# Reading an antibody interface with a thermonuclease family protein

The target is a thermonuclease family protein from Alphaproteobacteria, possibly a single domain of it: MTCIVDGDTFWLDGQKVRVADINTPEISRPRCALEKAKGDKATARMMQLLNQGPFELARNGRDEDRHGRKLRIVMRGGQSLGDTLIQEGLAEPWIGRRKNWC

The starting binder is an antibody Fv: VH: QVQLQQSGPGLVKPSGTLSLTCAVSGASDDDEYAWSWVRQSPGRGLEWIGGINFYEMTIYSPSLKSRVTMSVDQPKNQFSLHLTSVTAADTAVYYCARAEGDNEYWGQGTLVTVSS VL: DIQLTQSPSSLSVSVGDRVTITCRASQAIYYLLAWYQQKPGKAPKLLLYAADSLASGVPSRFSGSGSGTDFTLTISSLQPEDFATYYCQHYRKGFFFGGGTKVEIK

Here is the predicted structure of the unmutated complex.
């Protein structure tokens, strides 16, 4: 059972998964209306991608963060779904920089 | 004040292993960061070697991937580089860097010479 | 690998001049471009990331533009402390720097 939380977080079979290769704009505590709008689009798009078919979860780094979320890269056919969001302007790589979505 | 301090030997023999460490002091408790190693040869531009994000997800430069490892020792606030099978082409000034949101901090640089 | 080509390789300019430096990627990097400043004997300093976002503490005379493959760094009115070498860097898949643009006093 897959339930979306936001563009980089979802539930899979009772486990909360953080998509570790990306950040998406915030929807819970956005800095501005534009960030909220972009985050909502990223959320909808990730849900759509997850529902398109089977996917695999890959590890690179820690298994869990300090909040107990599983840290995974979501793969399909050797390609990251997170990278699809980056290409569409709905996410950024997780490199310690935080884009101003406003 | 966030400060990065580099340490490690400045002379390495050919075919040996280059090992450097970067320690951070004064870092924020917010702790969402990413580490990188970057090098610069005399007269050349900058070359990114690799990095580790807060989730310890690693990405290495494709040209160096087979010879490089990086690690973080979070209790010691340390970030390390190991580059194996070095040659004269690996002679460079090596920098560590730490990105935290819209801030990026750099170490002082370490000249590493690969010579017999 | 995605190559970055900077133009020009050097500039001779005066205080107060408007300076424009370009960076072209060999493949699409979307907005995933940063600009750095480096002075002799010093570590690089991040100026801009995500094409047009100013890093903390960077003066507003620095600005960036572009998306896809063509990017520009602009200094609206050059100050004495801006004489340096400037590098672009993409972070699309991996990280690569351009060859640098040296900005010198005329």
């Amino acid at each position: 059972m897959t339930c979306i939380v936001d563009g980089d977080t979802f539930w899979l079979d009772g486990q909360k998964v953080r998509v570790a290769d990306i950040n998406t704009p915030e929807i819970s505590r956005p800095r501005c209306a534009l960030e909220k709008a972009k985050g909502d689009k990223a959320t909808a798009r990730m849900m759509q991608l997850l529902n398109q078919g089977p996917f695999e979860l890959a590890r690179n780094g820690r298994d869990e963060d300090r909040h107990g979320r599983k840290l995974r890269i979501v793969m399909r056919g050797g390609q990251s779904l997170g990278d699809t969001l980056i290409q569409e302007g709905l996410a950024e790589p997780w490199i310690g920089r935080r884009k101003n979505w406003c | 004040q966030v400060q990065l301090q580099q340490s490690g030997p400045g002379l390495v023999k050919p075919s040996g292993t280059l090992s450097l460490t970067c320690a951070v002091s004064g870092a924020s408790d917010d702790d969402e960061y990413a580490w990188s190693w970057v090098r610069q040869s005399p007269g050349r531009g900058l070359e990114w070697i690799g990095g580790i994000n807060f989730y310890e997800m690693t990405i290495y430069s494709p040209s160096l991937k087979s010879r490089v490892t990086m690690s973080v020792d979070q209790p010691k606030n340390q970030f390390s580089l190991h580059l194996t099978s070095v040659t004269a082409a690996d002679t460079a000034v090596y920098y560590c860097a730490r990105a935290e949101g819209d801030n990026e901090y750099w170490g002082q640089g370490t000249l590493v010479t690969v010579s017999s | 690998d995605i190559q970055l080509t900077q133009s020009p390789s050097s500039l001779s300019v005066s205080v107060g001049d408007r300076v424009t430096i370009t960076c072209r990627a060999s493949q699409a990097i979307y907005y995933l471009l940063a600009w750095y400043q480096q002075k002799p004997g010093k570590a690089p300093k991040l100026l801009l990331y995500a094409a047009d976002s100013l890093a903390s503490g960077v003066p507003s005379r620095f600005s960036g533009s572009g998306s896809g493959t063509d990017f520009t760094l602009t200094i609206s009115s050059l100050q004495p402390e801006d004489f340096a070498t400037y590098y672009c860097q993409h972070y699309r898949k991996g990280f690569f720097f351009g060859g640098g643009t040296k900005v010198e006093i005329k």

The site centers on a target loop running from A91 to W101, where nonpolar P93, W94 and I95 lead into basic R97, R98 and K99. On one side, the light chain meets a helix bearing D83, I86 and Q87. On the other, heavy CDR-H2 lies across a patch that includes R18, A20, N60, R62 and L71.

Numbering is sequential along each chain. Antibody residues are marked heavy or light, and unmarked residues belong to the target. All structures and binding effects described here are computed, not measured.

## 1. Heavy D31S

This substitution is predicted to leave binding about the same. Heavy D31, in CDR-H1, forms a salt bridge with R66, whereas the neutral serine makes no lasting contact. The ion pair seems to be worth little, as is common where water competes for both charges. The starting design remains the running best.

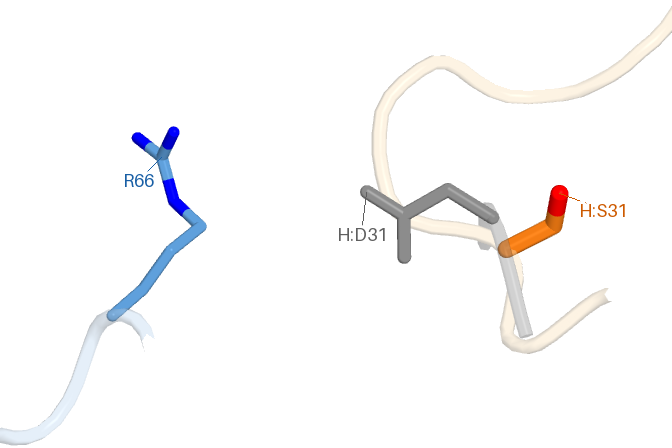
Heavy D31S near R66, with the old side chain in gray, the new one in orange and target residues in blue. In every panel, a dashed line is a polar contact in that particular model; a bond that most other predictions lack is treated as absent in the text.

## 2. Light Y91H

The mutant is expected to be a weaker binder. Light Y91, in CDR-L3, rests against both I95 and R97. Histidine keeps only the I95 contact, and the hydrogen bond from light Q89 to R97 also disappears. The larger tyrosine ring probably helps hold the arginine where its other partners can reach it, and tyrosine stays.

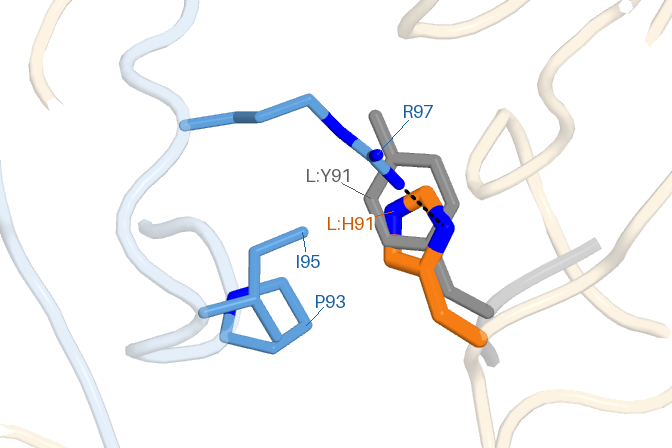
Light Y91H with target residues P93, I95 and R97.

## 3. Light R92Y

Light R92Y is predicted to strengthen binding. The original CDR-L3 arginine forms a salt bridge with D83 on the target helix. Tyrosine instead hydrogen-bonds to D83 and Q87 while lying against D83 and I86. A rigid ring with a polar tip appears to suit this partly nonpolar surface better than a flexible positive charge. This mutant becomes the running best.

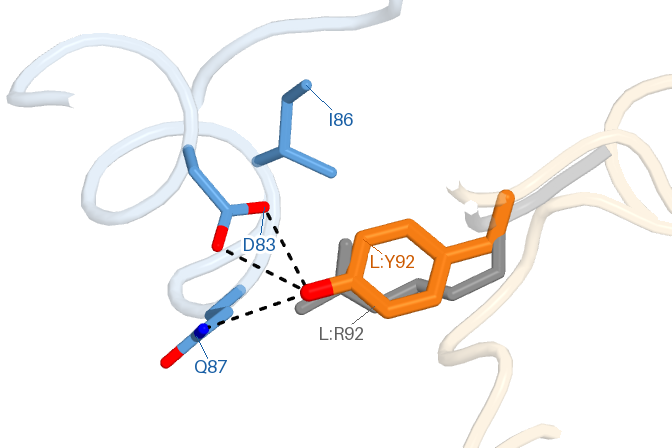
Light R92Y beside target residues D83, I86 and Q87.

## 4. Heavy Y55W

Little change in binding is predicted. Like heavy Y55, tryptophan nestles among R18, A20, D65, L71 and W94 and keeps a main-chain hydrogen bond with R62, but it lacks the tyrosine's hydrogen bond to R18. Elsewhere, R97 gains contact with light L46 and loses its hydrogen bond to light Y36. The patch seems to accept a larger ring without rewarding it, so the substitution is not kept.

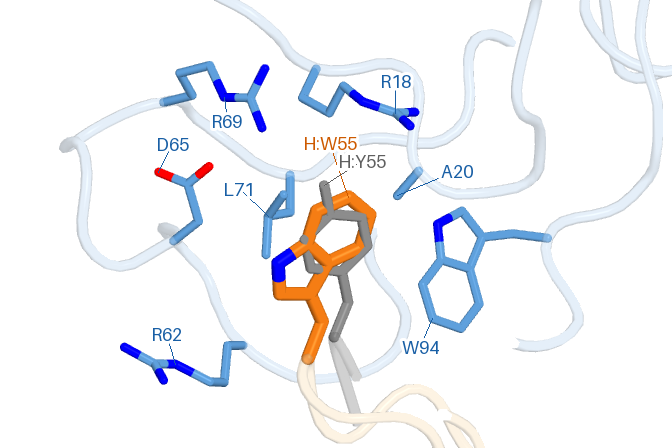
Heavy Y55W among R18, A20, R62, D65, R69, L71 and W94.

## 5. Light Y91H

Made now alongside light Y92, this substitution is predicted to weaken binding sharply. Histidine again touches I95 but not R97. This time the hydrogen bond from light Y36 to R97 is lost, as is the main-chain bond between heavy G101 and R98. The secondary losses differ from mutant 2, but both results suggest that tyrosine supports the network around R97. The running best is unchanged.

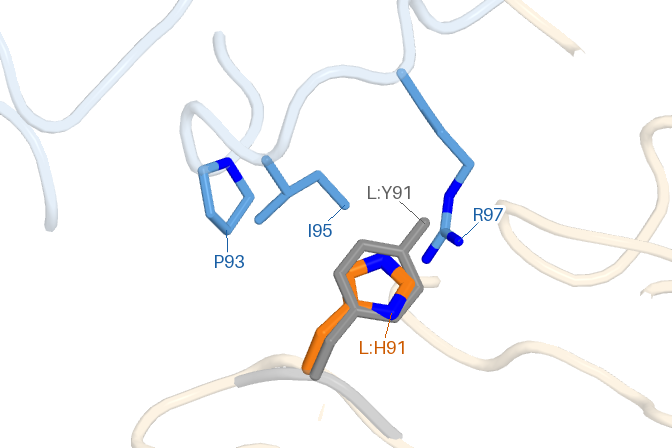
Light Y91H in the light Y92 background, with P93, I95 and R97.

## 6. Heavy D30E

The mutant is expected to bind about as well as the running best. Heavy D30 only grazes R66 in this model, and the longer glutamate finds no consistent partner. Together with mutant 1, this suggests that the acidic edge of CDR-H1 depends little on R66. Aspartate is retained.

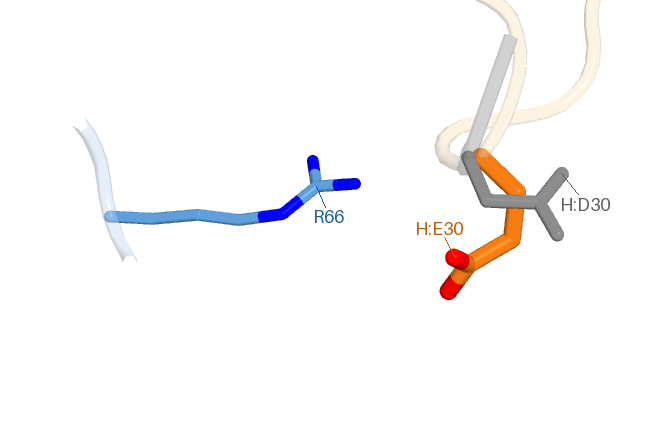
Heavy D30E near target residue R66.

## 7. Light L32Y

This mutant is expected to be a much weaker binder. Light L32, in CDR-L1, sits against P93. Tyrosine adds contact with I86 and E92 and hydrogen-bonds to the backbone of I86 and A91, and heavy T58 gains a hydrogen bond to N60.

However, established hydrogen bonds vanish: light Y31 to the A91 backbone, light Y92 to D83, and heavy G101 to R98 through their main chains. The bulky ring probably makes room for itself by displacing its neighbors, so a residue can gain contacts while the whole interface suffers. Leucine stays.

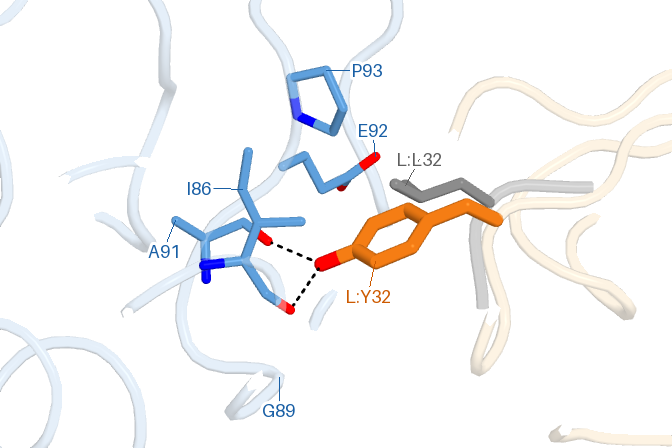
Light L32Y with I86, G89, A91, E92 and P93.

## 8. Light Y31F

Removing this hydroxyl is predicted to strengthen binding. Light Y31 hydrogen-bonds to the A91 backbone and leans on K99. Phenylalanine gives up the hydrogen bond, keeps K99 and adds contact with E92. The ring may settle better against the nonpolar portions of these side chains once it has no hydroxyl to satisfy. The mutant, carrying light R92Y + light Y31F, becomes the running best.

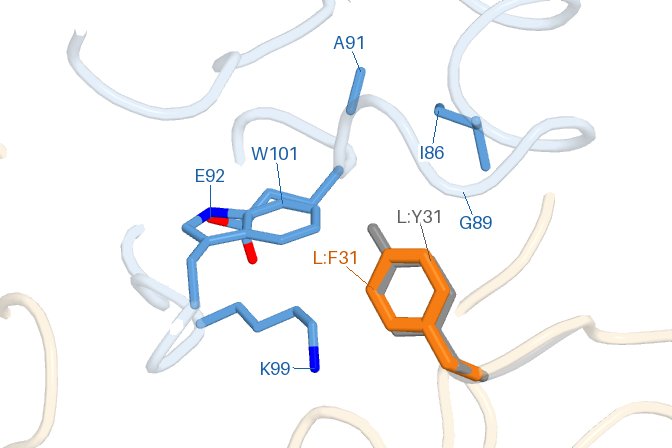
Light Y31F with I86, G89, A91, E92, K99 and W101.

## 9. Heavy F54L

Predicted binding is essentially unchanged. Heavy F54 lies against W94, and leucine does the same. Nonpolar contact seems sufficient at this CDR-H2 position, with no evident need for an aromatic ring. The running best keeps phenylalanine.

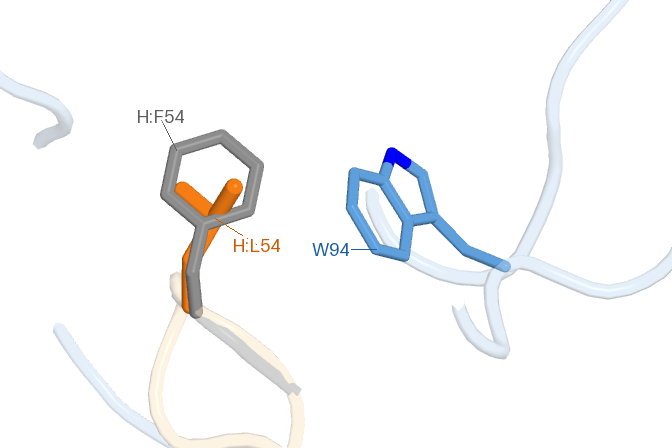
Heavy F54L beside target residue W94.

## 10. Heavy Y55F

This substitution has no clear effect on predicted binding and is not carried forward. In the model of the running best, heavy Y55 makes no side-chain hydrogen bond to the target. Phenylalanine reproduces its contacts with R18, A20, L71 and W94, along with the main-chain bond to R62. As in mutant 4, the hydroxyl appears dispensable when a ring still covers the patch.

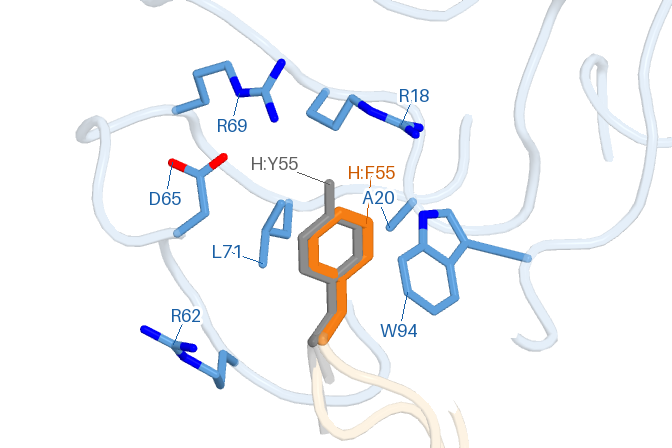
Heavy Y55F among R18, A20, R62, D65, R69, L71 and W94.

## 11. Light Y30N

A weaker binder is expected from light Y30N. The tyrosine lies against Q87, while asparagine instead hydrogen-bonds to the backbone of I86 and Q87. Elsewhere, heavy Y55 gains a hydrogen bond to R69, light F31 reaches W101 and light Y91 reaches P93, while heavy M57 leaves A20.

These contacts do not readily explain the decline. Possibly the new hydrogen bonds, which must compete with water, cannot replace the ring's broad surface. Light Y30 is retained.

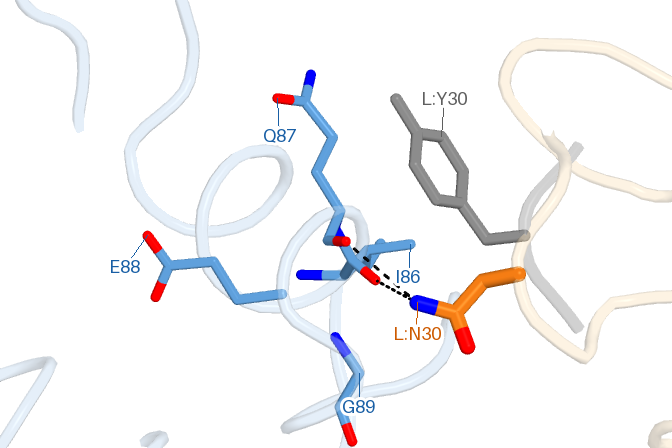
Light Y30N with I86, Q87, E88 and G89.

## 12. Heavy E56Y

The mutant is expected to be neither stronger nor weaker as a binder. Heavy E56 touches R62 without forming a salt bridge, and tyrosine keeps that contact. Neighboring heavy Y55 gains a hydrogen bond to R69, with no evident benefit. The negative charge seems unimportant, and the running best stands.

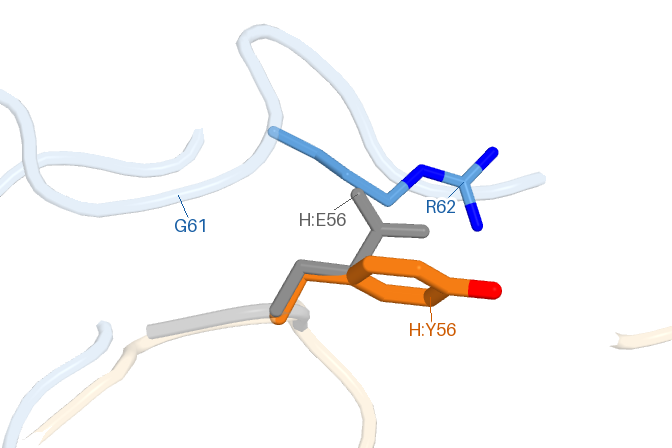
Heavy E56Y near G61 and R62.

## 13. Heavy E56G

Removing the side chain altogether also leaves predicted binding about level. Where glutamate rests against R62, glycine only brushes N60, G61 and R62. Heavy Y55 gains contact with D65 and a hydrogen bond to R69, while heavy M57 loses A20. With glutamate, tyrosine and glycine faring alike, this side chain probably contributes little. Glutamate stays.

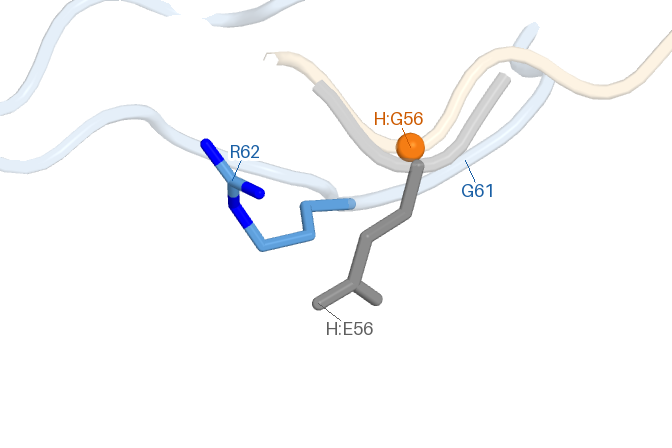
Heavy E56G near G61 and R62.

## 14. Light A50E

Light A50E is predicted to weaken binding severely. The small CDR-L2 alanine fits against K99. Glutamate keeps that contact and adds a salt bridge to the lysine, but it also brings its negative charge close to E92.

Although light L46 gains contact with R97, hydrogen bonds are lost along the loop: heavy N53 to the W94 backbone, light Y36 to R97, and heavy G101 to R98 through their main chains. Repulsion, added bulk or both probably unseat the loop, outweighing the new ion pair. Alanine is retained.

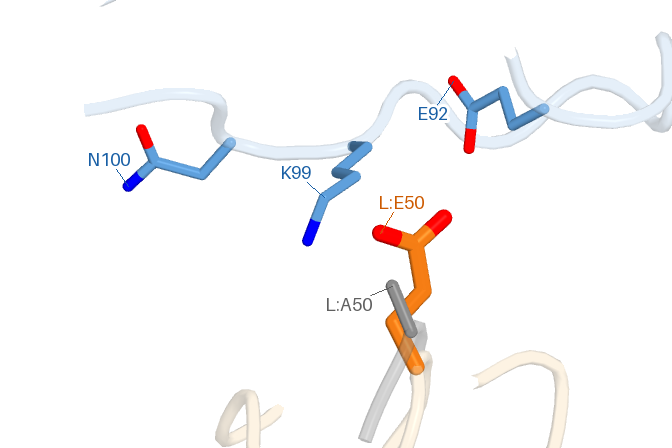
Light A50E with E92, K99 and N100.

## 15. Light F31L

The leucine mutant is expected to be a weaker binder. Light F31 lies against E92 and K99, whereas leucine holds no stable contact with the target. Light L46 gains contact with R97, but light Y49 loses contact with R98, and the hydrogen bonds from heavy N53 to the W94 backbone and from light Y36 to R97 disappear. Unlike heavy position 54, this position seems to need a ring's reach and flat face, so phenylalanine stays.

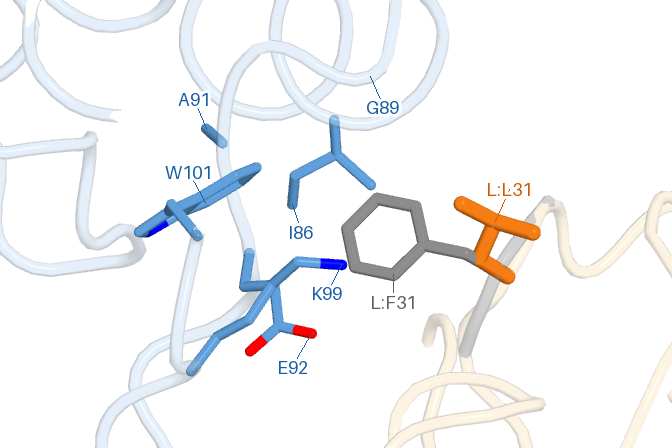
Light F31L with I86, G89, A91, E92, K99 and W101.

## The resulting design

The best design overall is mutant 8, with light R92Y + light Y31F: VH: QVQLQQSGPGLVKPSGTLSLTCAVSGASDDDEYAWSWVRQSPGRGLEWIGGINFYEMTIYSPSLKSRVTMSVDQPKNQFSLHLTSVTAADTAVYYCARAEGDNEYWGQGTLVTVSS VL: DIQLTQSPSSLSVSVGDRVTITCRASQAIYFLLAWYQQKPGKAPKLLLYAADSLASGVPSRFSGSGSGTDFTLTISSLQPEDFATYYCQHYYKGFFFGGGTKVEIK

It is expected to be a much stronger binder than the starting design, and its interface is modelled with confidence.

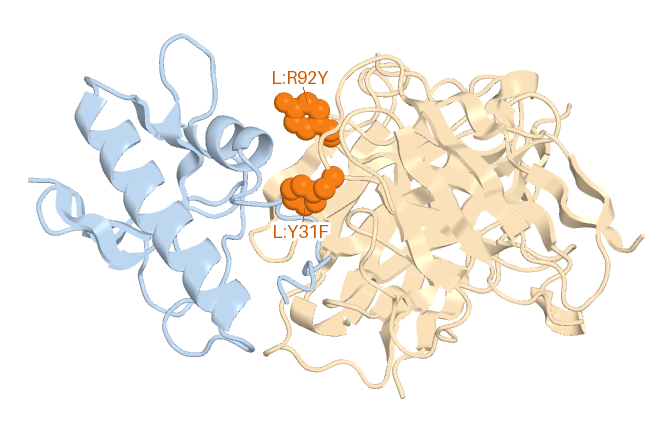
The final complex, with the target in pale blue, the binder in pale orange and the side chains that differ from the start as orange spheres.

## What this target wants from a binder

The predictions favor a close, undisturbed fit around the A91 to W101 loop. R97 is held by light Y36, Q89 and Y91 and heavy E104, and tyrosine is preferred to histidine at light 91. Light 31 does best with phenylalanine against E92 and K99, ahead of both tyrosine and leucine. On the helix, tyrosine is favored at light 92 for D83, I86 and Q87, and at light 30 for Q87.

The heavy positions tested are more permissive. Heavy 55 accepts any of the large aromatic rings, heavy 54 takes leucine or phenylalanine against W94, and changes at heavy 30, 31 and 56 make little predicted difference.

The predictions argue against a bulky ring at light 32, where leucine fits against P93, and against an acid at light 50, where alanine fits near E92. A new hydrogen bond or salt bridge is a poor trade when it disturbs the contacts that already hold the loop.